Antibody Fv variants against arsenate reductase

The target is arsenate reductase from Actinomycetota.

Target sequence: MDYVAVNYRKEPPDEATLRDILGKLEDEPTALVRRDALFKKLELTDADVSTVDQIVETILANKMIMQRPVVVVGDTAIIGRPKERIRELLGG

Starting Fv, numbered sequentially along each chain: VH: QVQLVQSGAEVKKPGASVKVSCKAFGYTYTSYIMHWVRQAPGQGLEWVGWILVGLNKTNYAQKFQGRVTMTRDTSISTAYMELSRLRSDDTAVYYCARLNLYQDIEDVEDYWGQGTMVTVSS VL: DIQMTQSPSSVSASVGDRVTIACRASQSVSSELNWYQQRPGKAPQLLIYAASNLQSGVPSRFSGSGSGTDFTLTINSLQPEDFATYYCQQHKQIPITFGGGTKLEIK

Backbone model:
């Protein structure tokens, strides 16, 4: 089964890629933004990342806030947490 | 190669304002936080604030609230810090910096400008 | 605000010595603590991130330890280039705060 894992350590995905992922994501779009210590330090609230436009803008502004891994197969994307989700997506 | 290049030294009188610039090279400017940190002569480091460049979102240490403004011009990859109502204890070297503030992500690099000396004297 | 207290404020040591520098936070910062080296007339340079991880290019004679409120920077077998001022820095929360610094001088 072919899939794409998005790697954002060096460079964020471009806007087109982010919007494509968000359009395929089975999770709520806002789940693509991490809710860890960085979110708190940036003083973001759920209201700041509620729309697709806000989510894209936030991730492009700081790539480290993007949730990972993101796995894309055809027209479907998931956040691969827990790892069992990845196995289910790939047919298993 | 990442580089942060700051504007030159400034001498100001009490009550004036100063605006320091920081031009970024070698990375996607809008994808990182720009910090401002100062150091008075012979003293330690003091965080002034930051700007999340891509969102134009700022946060300032409380002692500078109302006197500091951090801005950016993304077309020339340049950050600015303006400090108003200067007093003698604002005399310091002012640094712009892109800091590693992560504990679970390996080898995120720190970059600092060369510093801008601001002297406030009557 | 989280206050960072460093000790000692200065230390005199010889090349080859082992030196430890302490940093205490007024409340837990977990492992969100960095150590910086600053040589005279230069910008600070990151040595240790996340309390114990060496930044790329930093010699292995430097090490960091601790979590929560108590942290230590250790320099084994001091070299001439290590005579500088060292700062701890927490980033658990804003405002980001630094210790007062420890000046390491040649004996």
């Amino acid at each position: 089964m072919d899939y794409v894992a998005v790697n954002y350590r060096k460079e964020p995905p471009d806007e087109a890629t982010l919007r494509d992922i968000l359009g395929k994501l089975e999770d709520e779009p806002t789940a693509l933004v991490r809710r860890d210590a960085l979110f708190k330090k940036l003083e973001l609230t759920d209201a700041d990342v509620s729309t697709v436009d806000q989510i894209v803008e936030t991730i492009l502004a700081n790539k480290m806030i993007m949730q990972r891994p993101v796995v894309v197969v055809g027209d479907t994307a998931i956040i691969g947490r827990p790892k069992e989700r990845i196995r289910e997506l790939l047919g298993g | 190669q990442v580089q942060l290049v700051q504007s030159g030294a400034e001498v100001k009188k009490p009550g004036a304002s100063v605006k320091v610039s920081c031009k970024a090279f070698g990375y996607t400017y809008t994808s990182y936080i720009m910090h401002w940190v100062r150091q008075a002569p012979g003293q330690g480091l003091e965080w002034v604030g930051w700007i999340l460049v891509g969102l134009n979102k700022t946060n300032y240490a409380q002692k500078f609230q109302g006197r500091v403004t951090m801005t950016r011009d993304t077309s020339i990859s340049t950050a600015y810090m303006e400090l108003s109502r200067l007093r003698s204890d604002d005399t310091a070297v002012y640094y712009c910096a892109r800091l590693n503030l992560y504990q679970d992500i390996e080898d995120v690099e720190d970059y600092w400008g060369q510093g801008t000396m601001v002297t406030v004297s009557s | 605000d989280i206050q960072m207290t460093q000790s000692p404020s200065s230390v005199s040591a010889s090349v080859g010595d082992r030196v430890t520098i302490a940093c205490r936070a007024s409340q837990s910062v977990s492992s969100e603590l960095n150590w910086y080296q600053q040589r005279p007339g230069k910008a600070p340079q990151l040595l240790i991130y996340a309390a114990s991880n060496l930044q790329s290019g930093v010699p292995s004679r430097f090490s960091g330890s601790g979590s929560g409120t108590d942290f230590t920077l250790t320099i084994n077998s001091l070299q001439p280039e290590d005579f500088a001022t060292y700062y701890c820095q927490q980033h658990k929360q804003i405002p980001i705060t630094f210790g007062g610094g420890t000046k390491l001088e040649i004996k």

All structures and binding outcomes here are computed predictions, not laboratory measurements.

1. Problem: Would light-chain I94D give a better binder than the starting design? Solution: No, it is predicted to give a far worse one. Light-chain I94, in CDR-L3, lightly brushes target K41 and E43, and with aspartate there the Fv has no reliably modelled position on the target. Repulsion from target E43, or the loss of nonpolar surface beside the lysine, may outweigh any new attraction. The starting design remains the parent, the best design so far, from which each mutant is made.

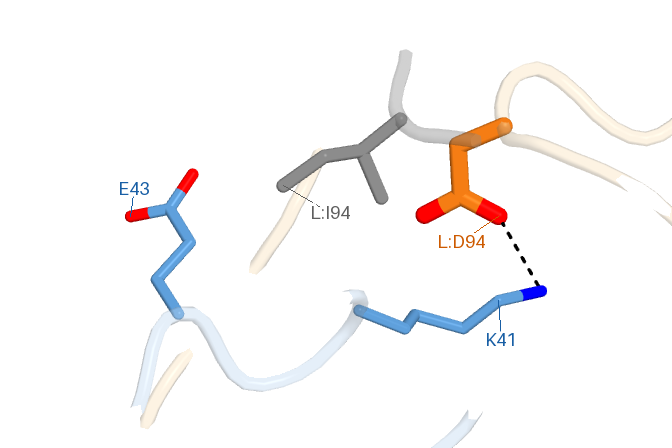
Light-chain I94D is shown beside target K41 and E43, with the old side chain gray, the new one orange and target residues blue. Here and below, any dashes link polar atoms that lie close in one sampled model; the text goes by what most predictions agree on, which may be fewer bonds.

2. Problem: Does the light-chain I94E mutant enhance binding to the target? Solution: No, it sharply reduces predicted binding. Glutamate reaches one carbon farther than aspartate, but again no convincing complex forms in the model. Since both acids fare badly near target K41 and E43, the trouble is more likely charge or polarity than reach. The parent keeps its isoleucine.

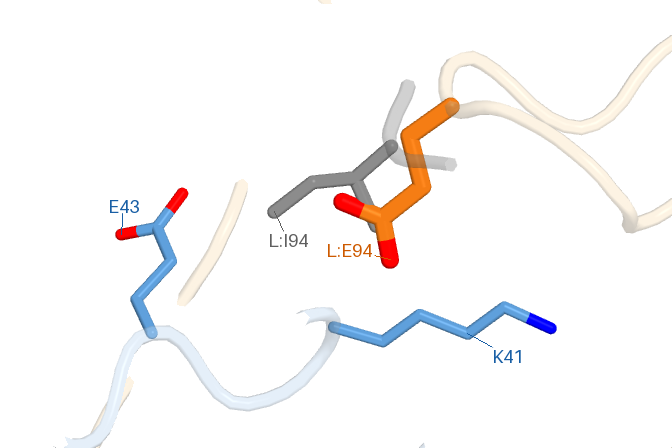
Light-chain I94E is shown with target K41 and E43.

3. Problem: Can heavy-chain N59G be regarded as beneficial for engaging the target? Solution: No, it is predicted to be inconsequential. Heavy-chain N59, in CDR-H2, hydrogen bonds to target E43, whereas glycine makes no lasting contact. That bond apparently adds little, perhaps because water can serve the glutamate about as well. The parent is unchanged.

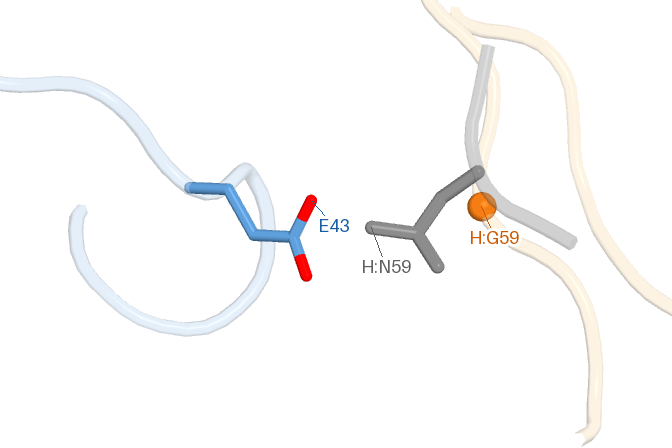
Heavy-chain N59G is shown with target E43.

4. Problem: Would heavy-chain Y102S give a better binder than the parent? Solution: Yes, a better binder is predicted. The CDR-H3 tyrosine rests against target L38 and M64, while serine only grazes M64, and heavy-chain I105 also loses its contact with that methionine. These losses do not explain the gain, though a smaller side chain might let the loop settle more comfortably. This mutant becomes the parent.

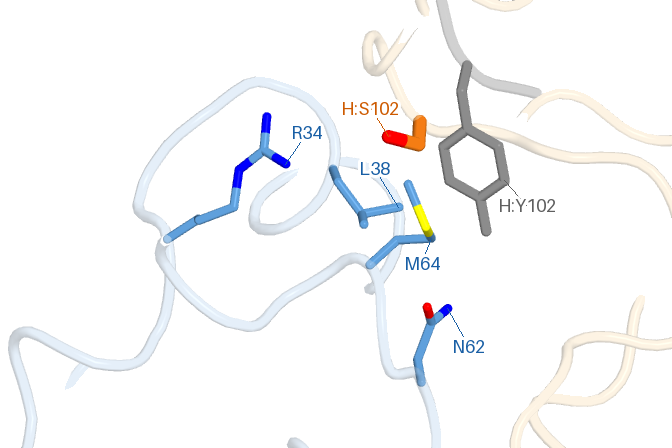
Heavy-chain Y102S is shown with target R34, L38, N62 and M64.

5. Problem: Does the heavy-chain K57R mutant enhance binding? Solution: No, computed binding is essentially unaltered. The CDR-H2 lysine lies against target E43; arginine hydrogen bonds to that residue's backbone and forms a salt bridge with target D48. The cost of stripping water from these groups and fixing a flexible side chain may cancel the benefit. The replacement is not carried forward.

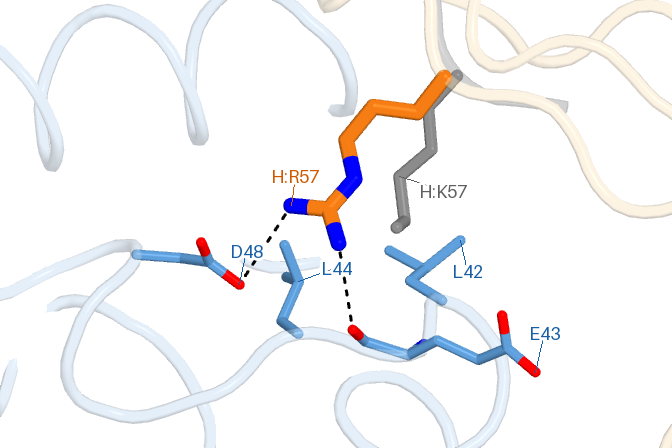
Heavy-chain K57R is shown with target L42, E43, L44 and D48.

6. Problem: Is heavy-chain L101E + Q103Y beneficial for engaging the target? Solution: No, the pair makes little predicted difference. In the parent's CDR-H3, heavy-chain L101 has no persistent contact and heavy-chain Q103 only skims target D36 and A37. The new glutamate forms a salt bridge with target K41, and the tyrosine hydrogen bonds to target R34 while lying against both R34 and M64. The added contacts leave the neutral result unexplained, and one replacement could be offsetting the other. Neither is kept.

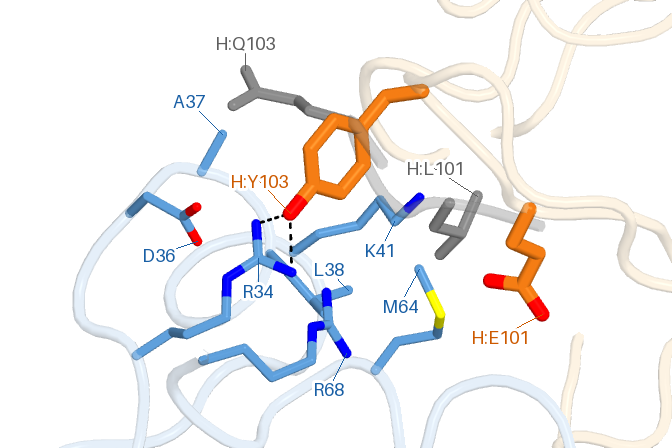
Heavy-chain L101E + Q103Y is shown with target residues including R34, D36, A37, K41 and M64.

7. Problem: Would heavy-chain S31I give a better binder than the parent? Solution: No, a much worse binder is expected. Heavy-chain S31, in CDR-H1, hydrogen bonds to the backbone of target L60. Isoleucine, which has no hydroxyl, gives up that bond and leans on target P12 instead. This suggests that a small polar side chain positions the loop in a way that a bulkier nonpolar one cannot. Serine stays.

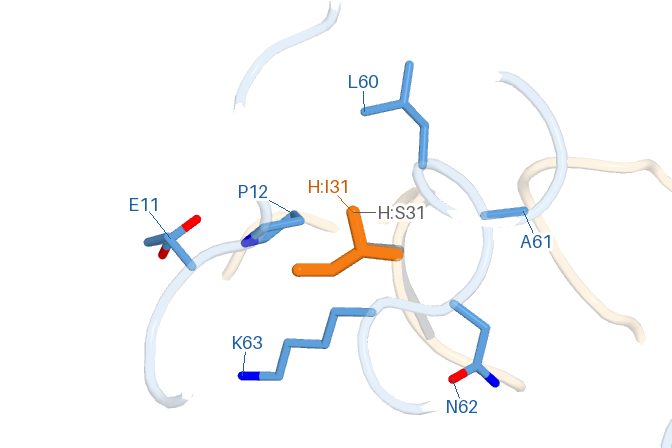
Heavy-chain S31I is shown with target residues including P12, L60 and A61.

8. Problem: Does the heavy-chain I33V + D107N mutant enhance binding? Solution: Yes, it enhances predicted binding. At heavy-chain position 33 in CDR-H1, valine makes the same faint contact with target L42 and N62 as isoleucine. In CDR-H3, heavy-chain D107 scarcely reaches target R9 and K10, whereas asparagine settles against K10. A closer fit may help, even though a negative charge is removed beside two basic residues, but neither replacement can be credited alone. Both pass into the new parent.

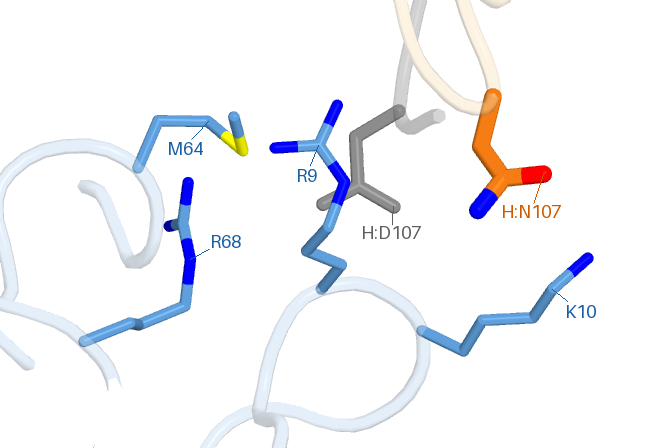
Heavy-chain D107N is shown with target R9, K10, M64 and R68.

9. Problem: Can heavy-chain L52W be regarded as beneficial? Solution: No, it is predicted to be highly detrimental. Heavy-chain L52, in CDR-H2, sits against target L42 and A61. Tryptophan keeps those contacts and adds target L44 and T58, but the Fv shifts. The hydrogen bonds from heavy-chain S31 to the target L60 backbone and from heavy-chain Y32 to target K63 disappear, as does the contact of heavy-chain L55 with target T58. The large ring seems to fit only by displacing its neighbours, and the parent keeps leucine.

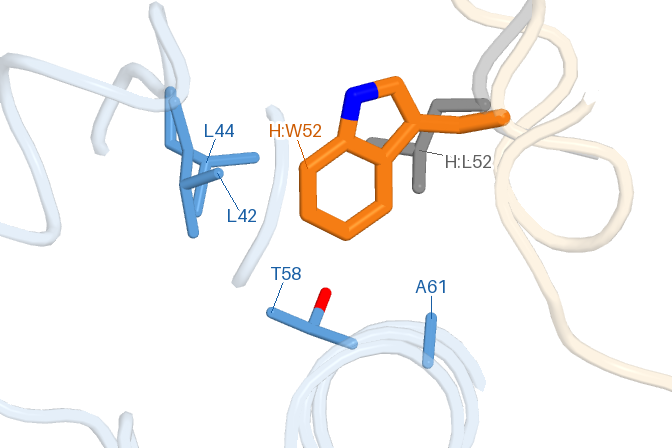
Heavy-chain L52W is shown with target L42, L44, T58 and A61, the parent overlaid on the mutant's pose.

10. Problem: Would heavy-chain L101M give a better binder than the parent? Solution: No, an equivalent binder is predicted. In the current parent, the backbone of heavy-chain L101 hydrogen bonds to target K41. Methionine preserves this bond and adds contact with target K41 and L42. Together with the neutral mutant containing heavy-chain L101E, this suggests that extra side-chain contacts here bring little. The parent stands.

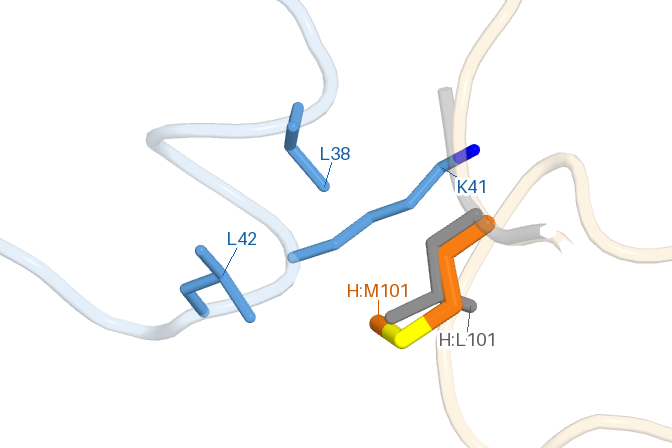
Heavy-chain L101M is shown with target L38, K41 and L42.

11. Problem: Does the heavy-chain W50Y mutant enhance binding? Solution: Yes, modelled binding improves. In the parent, this CDR-H2 tryptophan lies against target L42. Tyrosine contacts both target K41 and L42 and hydrogen bonds to the K41 backbone. The smaller ring probably suits the site because it preserves nonpolar contact while offering a hydroxyl to the target's main chain. This mutant becomes the parent.

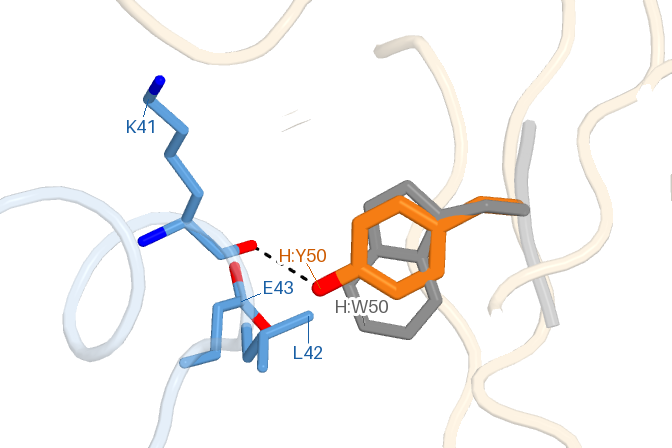
Heavy-chain W50Y is shown with target K41, L42 and E43.

12. Problem: Is heavy-chain S31V + L52V beneficial for engaging the target? Solution: No, it is computed to be very detrimental. The parent's serine bonds to the target L60 backbone and its leucine touches target L42 and A61, but the mutant cannot be placed with confidence. Losing the hydroxyl is a plausible cause, consistent with heavy-chain S31I, although the shorter side chain at heavy-chain position 52 may also matter. Neither replacement is kept.

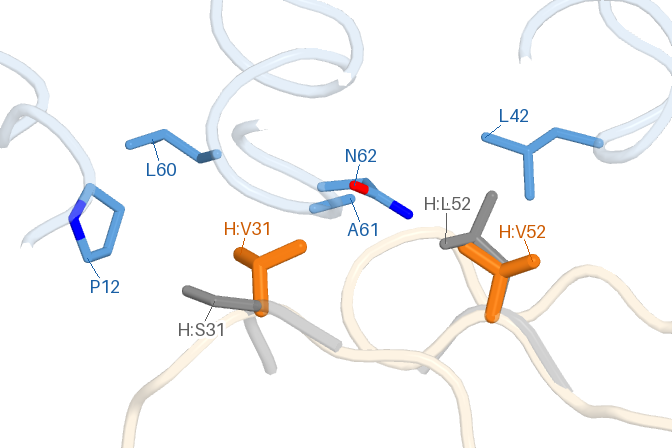
Heavy-chain S31V + L52V is overlaid on the parent's pose, with target P12, L42, L60, A61 and N62.

13. Problem: Would light-chain K92W give a better binder than the parent? Solution: No, the prediction is a far worse binder. Light-chain K92, in CDR-L3, makes only glancing contact with target K41, yet the tryptophan mutant has no dependable binding arrangement. So slight a contact does not explain the loss; the ring might crowd the interface or reshape the loop. Lysine is retained.

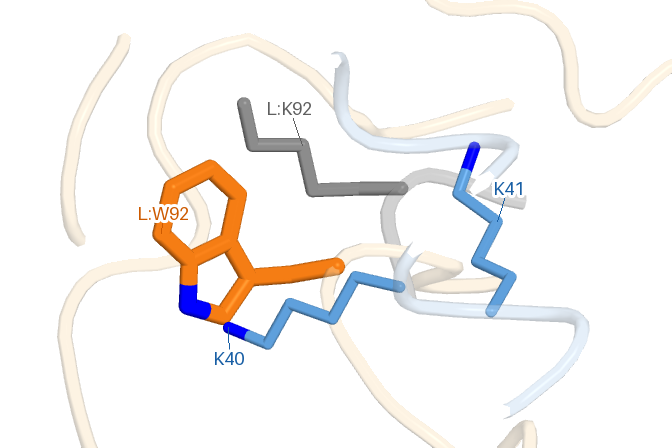
Light-chain K92W is shown with target K40 and K41.

14. Problem: Does the heavy-chain T30L mutant enhance binding? Solution: No, it greatly reduces predicted binding. Heavy-chain T30, in CDR-H1, just reaches target L60 and A61, while leucine holds no stable contact. Elsewhere, heavy-chain L55 gains contact with target Q54, and heavy-chain K57 forms a salt bridge with target D48. However, heavy-chain S31 loses its bond to the target L60 backbone, and heavy-chain Y50 loses both its bond and its packing with target K41. The lost interactions appear to matter more than the new ones. The parent is unchanged.

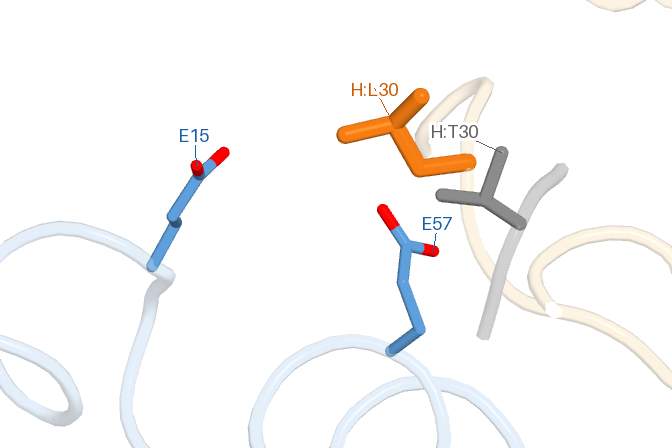
Heavy-chain T30L is shown with target E15 and E57, the parent overlaid on the mutant's pose.

15. Problem: Can heavy-chain Y32F + L101K be regarded as beneficial? Solution: No, it is expected to be strongly detrimental. In this parent, heavy-chain Y32 in CDR-H1 brushes target A61 and K63, while heavy-chain L101 rests on target K41 and bonds to it through the backbone. The mutant yields no trustworthy complex. The new lysine may repel target K41, but loss of the tyrosine hydroxyl cannot be ruled out as a cause. Both replacements are dropped.

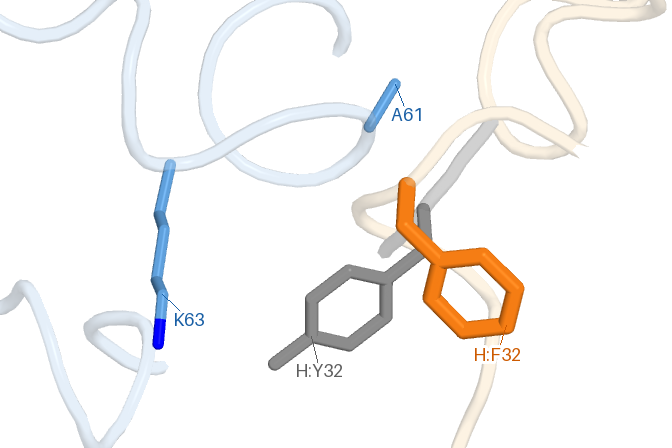
Heavy-chain Y32F is overlaid on the parent's pose, with target A61 and K63.

16. Problem: Would light-chain E32W give a better binder than the parent? Solution: No, it is modelled as a much worse one. Light-chain E32, in CDR-L1, forms a salt bridge with target K41, and with tryptophan the placement of the Fv becomes uncertain. A bulky neutral ring cannot balance the lysine's charge and may also crowd it. The parent keeps glutamate.

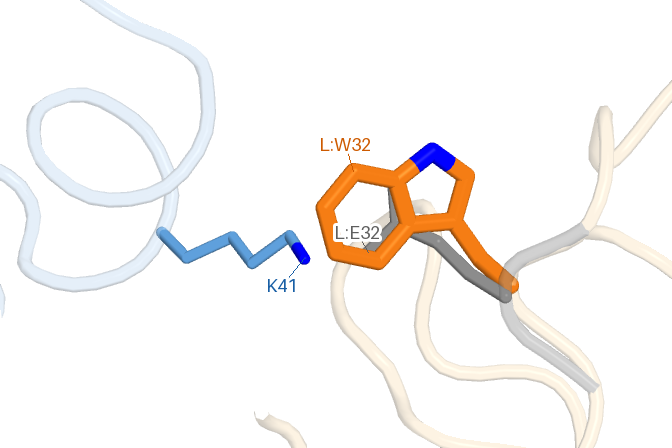
Light-chain E32W is overlaid on the parent's pose, with target K41.

The best design in the series carries heavy-chain I33V + W50Y + Y102S + D107N and an unchanged light chain. It is predicted to bind far better than the starting design, with a confidently modelled interface.

Final Fv: VH: QVQLVQSGAEVKKPGASVKVSCKAFGYTYTSYVMHWVRQAPGQGLEWVGYILVGLNKTNYAQKFQGRVTMTRDTSISTAYMELSRLRSDDTAVYYCARLNLSQDIENVEDYWGQGTMVTVSS VL: DIQMTQSPSSVSASVGDRVTIACRASQSVSSELNWYQQRPGKAPQLLIYAASNLQSGVPSRFSGSGSGTDFTLTINSLQPEDFATYYCQQHKQIPITFGGGTKLEIK

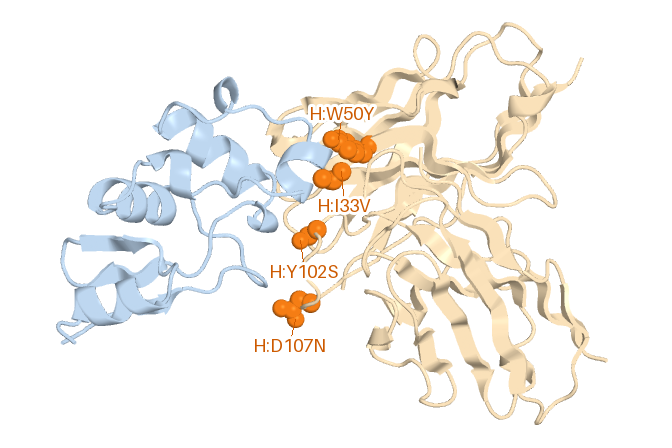
The whole final complex is shown with the target pale blue, the Fv pale orange and the side chains that differ from the start as orange spheres.

The predictions favor a binder that surrounds target K41. Acidic light-chain E32 pairs with its charge, the backbones of light-chain H91 and heavy-chain L101 hydrogen bond to it, and nonpolar light-chain I94 and heavy-chain L101 lie alongside it. Heavy-chain Y50 adds an aromatic ring against target K41 and L42 and a bond to the K41 backbone. Nearby, medium-sized nonpolar side chains fit the helical surface, with heavy-chain L52 on target L42 and A61, and heavy-chain L55 on target E57, T58 and A61. Small, polar heavy-chain S31 holds the target L60 backbone.

In CDR-H3, the models favor small or polar side chains. Heavy-chain S102 rests on target M64, heavy-chain Q103 bonds to target D36, and heavy-chain N107, favored together with heavy-chain V33, meets target K10. Acids face the basic patch: heavy-chain D104 pairs with target R9, R34 and R68, and heavy-chain E106 with target R9, although no mutant tests either acid.

Extra contacts at heavy-chain positions 57 and 101 bring little predicted benefit. The predictions argue against acids at light-chain position 94, tryptophan at light-chain positions 32 and 92 or heavy-chain position 52, and larger nonpolar side chains at heavy-chain positions 30 and 31. They also suggest, less certainly, avoiding a positive charge at heavy-chain position 101, beside target K41.